User: What is the target?

Reply: It is a fimbrial protein from Enterobacterales, possibly a single domain of it. The site combines strand residues with neighboring loops, offering nonpolar patches bordered by polar and charged groups. Every structure and outcome discussed here is computed, not measured.

User: These are the sequences, numbered sequentially along each chain rather than by an antibody scheme.

Target: MMKTVLKATLITALITGPVLAADGNGKVQLSDLHFATAANGLQQIEGTGTNVSGGPVKTVIVKFNLLQNGAVIGNTAAMAENLEPGQQWKLQAPYDSITNKPDSFKVTELTVFNN

Starting nanobody: EVQLLESGGGLVQAGDSLRLSCAASGRTFRFYTMGWFRQAPGKEREFVAAISGFSGRTYYADSVKGRFTISRDNAKNTVYLQMNSLKPEDTAIYYCAAAFGSLGPLVSLEKNYDYWGQGTQVTVSS

Predicted structure:
């Protein structure tokens, strides 16, 4: 069985909105993306992902650019695995806050693997 | 869902060098911070070195700075620990560990790593 890599066209990323219109070819929806402090003390991008594909999803990778005054100063990513149809997960994308002091972010990639 | 397998341990004499390897499974390796920890007999496991998957930034315990070098090859899903000028106090089981994303300064805290190898023994005789 050939492993299927499905890459989504990124439509729009908004730094201030609770809802981000990221389209994983209609498979994954991201919402409520914002900066937060993780339980371990790291700064992160946090939000909610939802498997809206109608079937199981093996892996989701979400990549972000970190921005300061409109300039890219770094990047980070979040991952989820083994999502049942309709399942939500807490998205967490920690970044090195000593070297990165972003004031905003943009989603740059949303990749969904079915297997 | 990352499996880790260390190799390259052995018995050497003080002043010798060894290179440890940690092979990782999966297609997401490049997003992981990789760390090396070690545990000597009768002691708690301690941090040795780490390397970030995004920035490539490296971190070292003070006891190994200048003697050990961590590196990674994302094409081979492998992280390395080059250990030079080995001392008897470097004798330990060395463990590879992985955590998704960036840990920044928290790379030294073993509780932040989700996946661990089974370890490889390094013994340095005087």
């Amino acid at each position: 069985m050939m492993k299927t890599v499905l890459k989504a066209t990124l439509i729009t990323a908004l730094i201030t909105g609770p809802v981000l219109a990221a389209d994983g070819n209609g498979k994954v929806q991201l919402s409520d993306l914002h900066f937060a402090t993780a339980a371990n003390g790291l700064q992160q991008i946090e939000g909610t992902g939802t498997n809206v594909s109608g079937g199981p999803v093996k892996t989701v990778i979400v990549k972000f650019n970190l921005l300061q005054n409109g300039a890219v100063i770094g990047n980070t990513a979040a991952m989820a695995e083994n999502l049942e149809p309709g399942q939500q997960w807490k998205l967490q994308a920690p970044y090195d806050s000593i070297t990165n002091k972003p004031d905003s972010f943009k989603v740059t990639e949303l990749t969904v693997f079915n297997n | 869902e990352v499996q880790l397998l260390e190799s390259g341990g052995g018995l050497v004499q003080a002043g010798d060098s060894l290179r440890l390897s940690c092979a990782a499974s999966g297609r997401t390796f490049r997003f992981y911070t990789m760390g090396w920890f070690r545990q000597a007999p009768g002691k708690e496991r301690e941090f040795v070195a780490a390397i970030s998957g995004f920035s490539g930034r490296t971190y070292y315990a003070d006891s190994v700075k200048g003697r050990f070098t961590i590196s990674r090859d994302n094409a081979k899903n492998t992280v390395y620990l080059q250990m030079n000028s080995l001392k008897p106090e470097d004798t330990a089981i060395y463990y590879c560990a992985a955590a998704f994303g960036s840990l920044g300064p928290l790379v030294s805290l073993e509780k932040n790593y989700d996946y661990w190898g089974q370890g490889t023994q390094v013994t340095v005789s005087s």

What does F31L/S102G do to the binder?

Reply: It is predicted to weaken binding. In CDR1, F31 lies against target I61, K63 and A77, while leucine keeps only I61. In CDR3, S102 touches target Y95 and hydrogen-bonds to the D96 backbone, and glycine loses both. Either loss could be responsible. The starting design remains the running best.

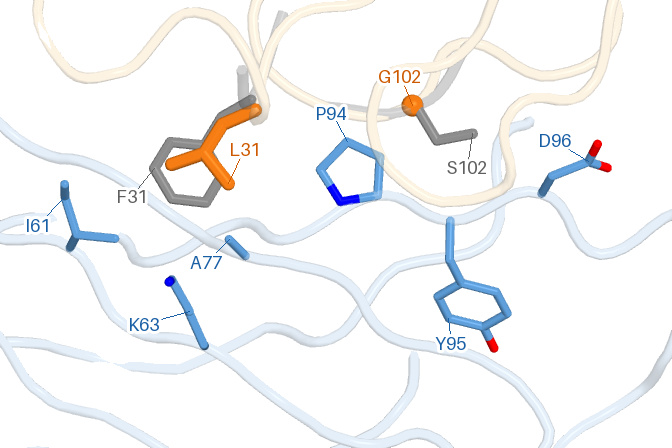
F31L/S102G near target I61, K63, A77 and P94 to D96, with old side chains gray, new ones orange and target residues blue. The close-ups each come from a single predicted structure, whose polar contacts are dashed; only those that persist from model to model count as bonds in the text.

User: What about P105R in CDR3?

Reply: The calculation rates it about level with the running best. Arginine rests against target I98 as proline does, plausibly through its hydrocarbon stem. Binder S102 loses its hydrogen bond to target D96 at no evident net cost. The edit is not kept.

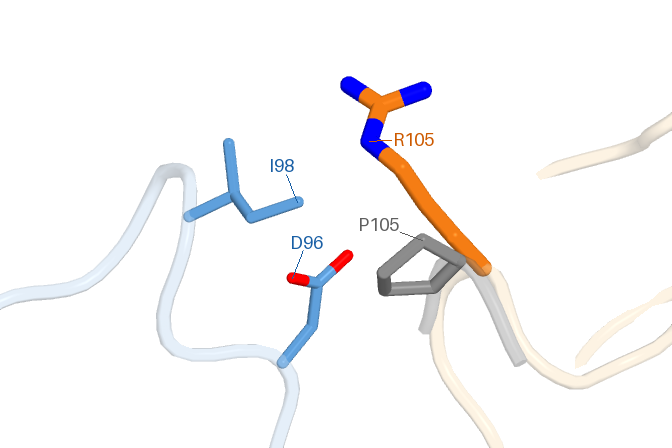
P105R beside target D96 and I98.

User: And S102F?

Reply: The modelled interface improves, and this becomes the running best. Serine's backbone bond to target D96 goes, but the ring spreads across target L42, P94, Y95 and D96, probably burying more nonpolar surface. Binder Y115 also gains a hydrogen bond to target E81, while binder T28 and P105 leave target M79 and I98, respectively.

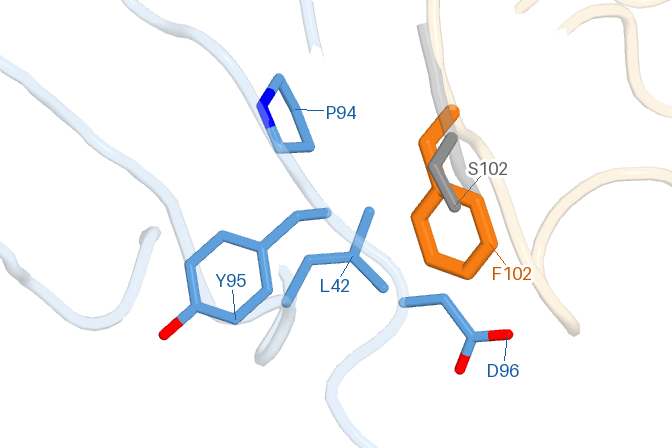
S102F with target L42, P94, Y95 and D96.

User: How does F54L/F102S/L106G compare?

Reply: It scores far below the running best. In CDR2, leucine preserves F54's contacts with target N75, T76 and A77. In CDR3, however, serine only grazes the surface F102 covers, and glycine gives up L106's hold on target N40 and L42. Stripping those two bulky side chains is the likeliest cause.

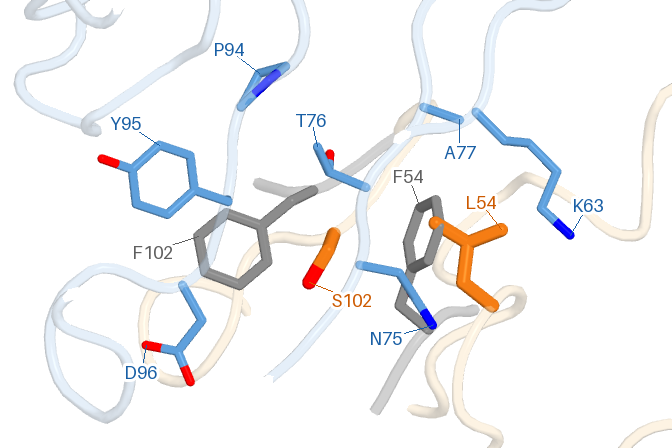
F102S and F54L near target K63, N75 to A77 and P94 to D96.

User: What happens with F54E/R57H/F100M?

Reply: This design is expected to be a much weaker binder. Glutamate hardly reaches the target where F54 lies snugly, and histidine loses R57's salt bridge to target D96. F100, in CDR3, spans target I61, A77, A78 and M79, of which methionine retains only M79. The blame cannot be divided among the three.

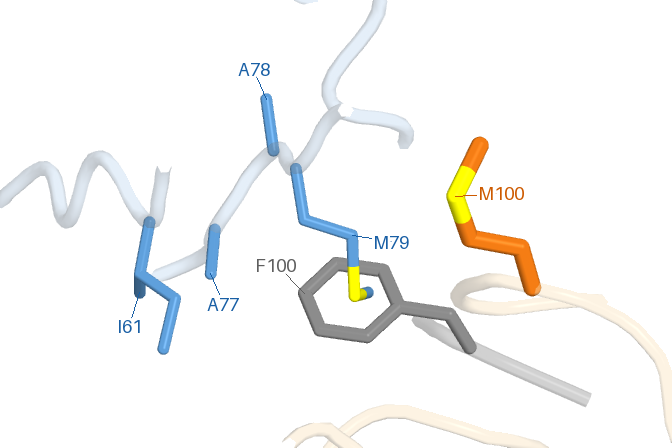
F100M with target I61, A77, A78 and M79.

User: And F54S/F100Y/Y115R?

Reply: The calculation strongly disfavors it. Serine loses F54's contacts, and arginine loses binder Y115's bond to target E81. Y100 hydrogen-bonds to the backbone of target A77 and A78 but leaves I61. The new bonds apparently fail to offset the losses.

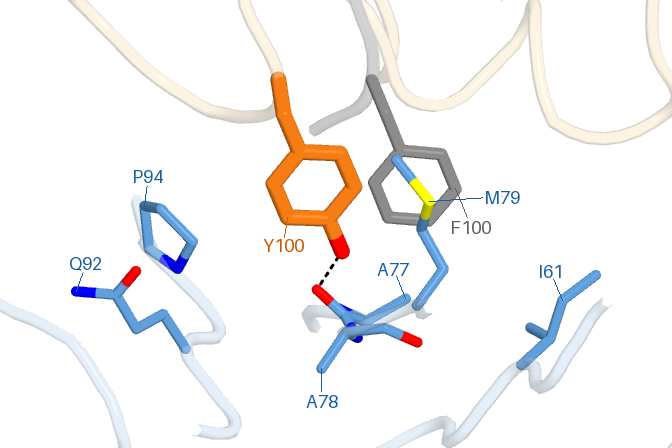
F100Y among target I61, A77 to M79, Q92 and P94.

User: What does R27I do in CDR1?

Reply: It scores below the running best. R27 leans on target F113 and hydrogen-bonds to the backbone of target N115, whereas isoleucine makes no lasting contact. Binder F31 and F100 also lose target K63 and I61, respectively, so arginine's long reach may help seat this side of the binder.

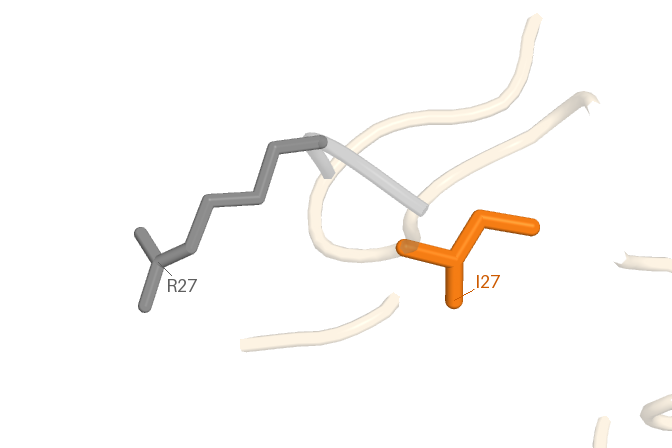
R27I with the old binder laid onto the new pose, and no target residue close enough to draw.

User: How does F31E/F100V/F102M fare?

Reply: Predicted binding weakens sharply, and no reliable binding arrangement emerges. The three rings being replaced cover target I61, K63, A77 to M79, L42 and P94 to D96. Removing so much aromatic surface may be the cause, but there are no trustworthy new contacts to examine.

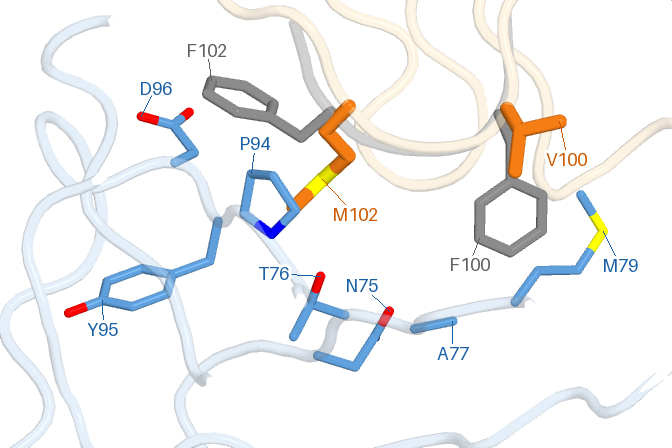
F102M and F100V laid onto the earlier design's pose, near target N75 to A77, M79 and P94 to D96.

User: What about R27Y/F100W?

Reply: The modelled interface deteriorates. Tryptophan keeps all of F100's partners and adds a hydrogen bond to the target A77 backbone. Tyrosine, like isoleucine before it, loses R27's contacts. That points toward position 27, though a cost from tryptophan cannot be excluded.

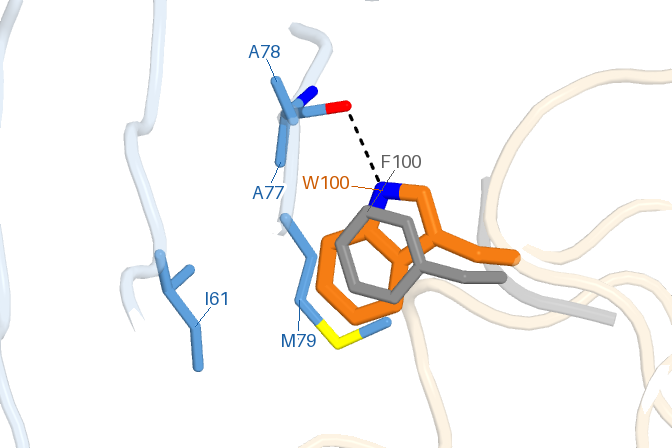
F100W with target I61, A77, A78 and M79.

User: And F102I/L106I?

Reply: It is heavily disfavored by the calculation. I106 still meets target N40 and L42, but I102 merely brushes L42 and abandons P94, Y95 and D96. A short, branched side chain probably cannot cover that stretch as a flat ring does. Binder F100 also loses target I61.

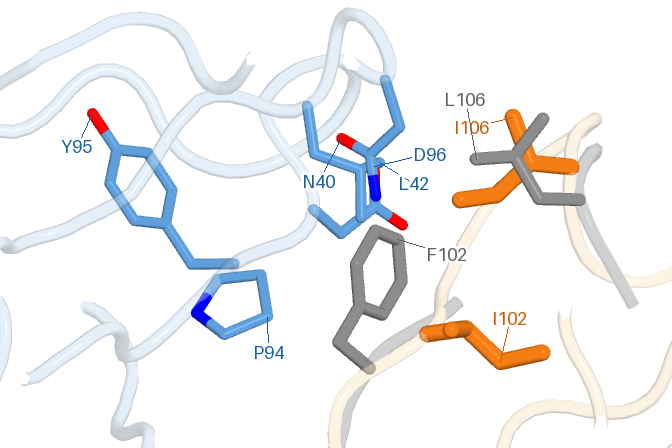
F102I/L106I near target N40, L42 and P94 to D96.

User: What comes of F31I/F100N?

Reply: A much weaker binder is expected, and the model cannot place it with confidence. Both original rings touch target I61 and A77. Small, polar asparagine seems a poor match for that nonpolar patch, but its effect is not separated from isoleucine's.

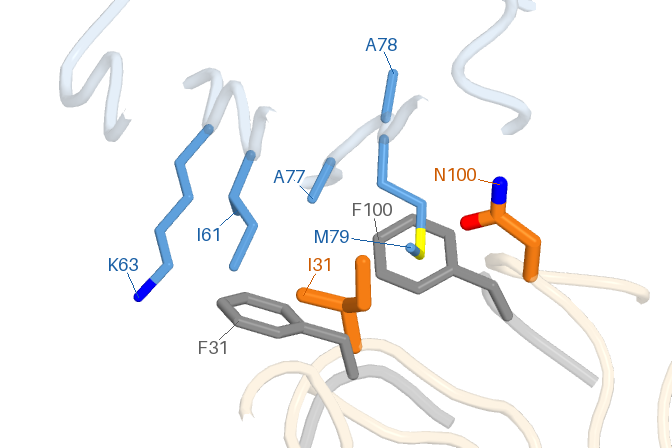
F31I/F100N with target I61, K63 and A77 to M79.

User: How about F100Y/L106I?

Reply: This design falls far below the running best in the calculation. Tyrosine hydrogen-bonds to the backbone of target A77, A78 and M79 but again leaves I61, while I106 keeps leucine's partners. Binder F102 loses target L42, and binder Y115 loses target E81. Satisfying the hydroxyl may pull the ring out of place, although L106I could contribute too.

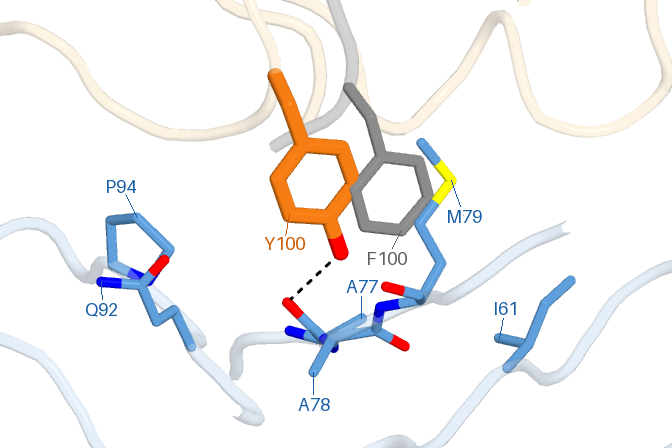
F100Y beside target I61, A77 to M79, Q92 and P94.

User: What does R30K/L103N do?

Reply: It is predicted to weaken binding greatly. Lysine avoids binder R30's closeness to the like-charged target K63, and asparagine trades L103's faint touch on target L42 for a hydrogen bond to N75. Yet the whole binder shifts, parting its T28, F31 and L106 from target I61, A77 and N40, respectively. That displacement may outweigh the contacts gained.

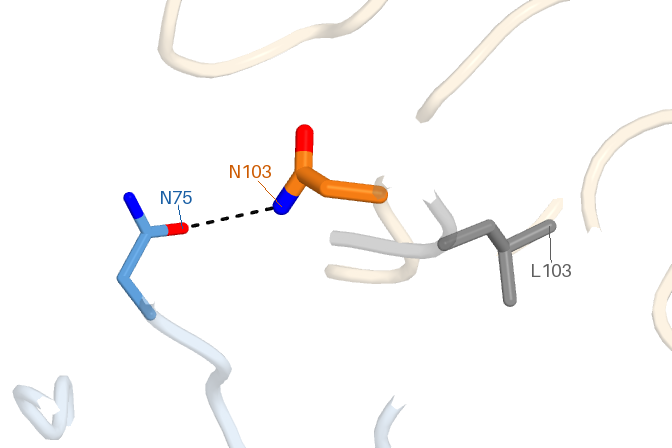
L103N near target N75, with the old binder laid onto the new pose.

User: And T33S/P105R?

Reply: The calculation favors it, so it becomes the running best, with F102 retained. Neither position has a stable target contact before or after, and binder F102 loses target L42, so the contacts do not explain the gain. P105R alone makes little difference in the starting design, but that does not isolate T33S here.

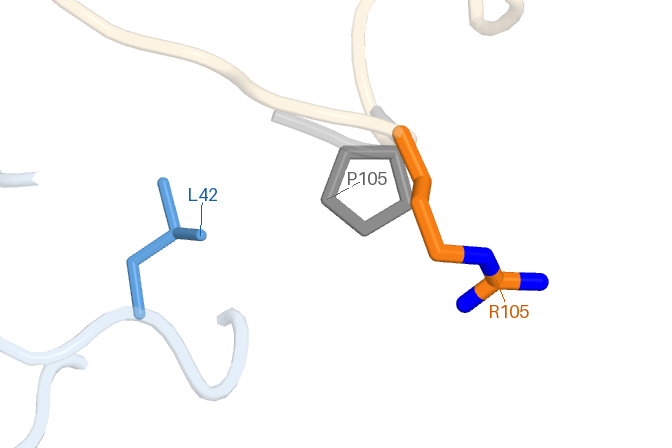
P105R with target L42.

User: What about F31L/F102Y/Y115N?

Reply: This is expected to be a stronger binder, and it takes over as the running best. Y102 keeps the ring against target P94, Y95 and D96 and adds a hydrogen bond to D96. L31 only skims F31's partners, and the binder's new N115 loses the bond to target E81. Tyrosine's hydroxyl is the most plausible source of the gain, though it is never tried alone.

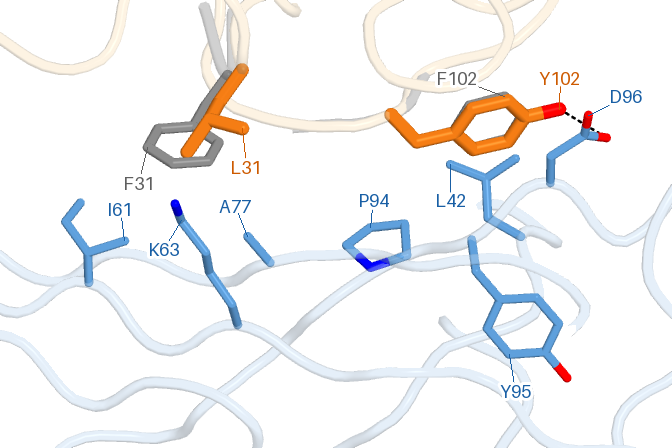
F102Y and F31L near target L42, I61, K63, A77 and P94 to D96.

User: And T28N in CDR1?

Reply: Predicted binding is essentially unchanged. Threonine and asparagine both make only glancing contact with target I61, which suggests little depends on this swap. The edit is not kept.

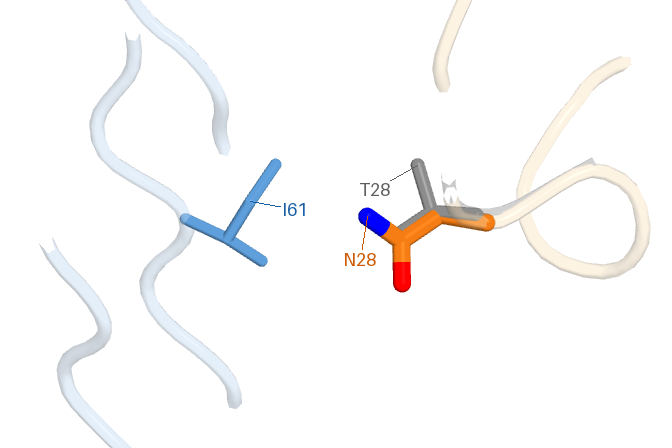
T28N beside target I61.

User: Which design is best overall?

Reply: The one carrying F31L/T33S/S102Y/P105R/Y115N relative to the start. It scores far above the starting design, and its interface is predicted with confidence.

Final nanobody: EVQLLESGGGLVQAGDSLRLSCAASGRTFRLYSMGWFRQAPGKEREFVAAISGFSGRTYYADSVKGRFTISRDNAKNTVYLQMNSLKPEDTAIYYCAAAFGYLGRLVSLEKNYDNWGQGTQVTVSS

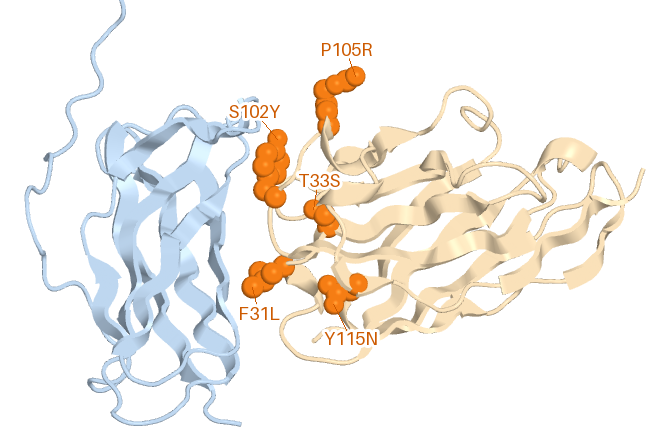
The final complex, with the target pale blue, the binder pale orange and side chains that differ from the start as orange spheres.

User: What does this target want from a binder?

Reply: The predictions favor aromatic rings on neighboring patches: binder F100 over target I61 and A77 to M79, F54 over N75 to A77, and a ring at 102 over P94 to D96, with tyrosine in the best design. Around these, they favor keeping binder R27 against target F113, R57 paired with target D96, and L106 against target N40 and L42. The evidence is most direct for 27 and 102, since 54, 57, 100 and 106 change only alongside other edits. Binder positions 28, 31, 105 and 115 tolerate the particular swaps seen in the later designs.

The predictions disfavor small or branched side chains at 102, isoleucine or tyrosine at 27, and removing several rings at once. They also caution against hydrogen bonds that come at the expense of nonpolar contact or shift the whole binder.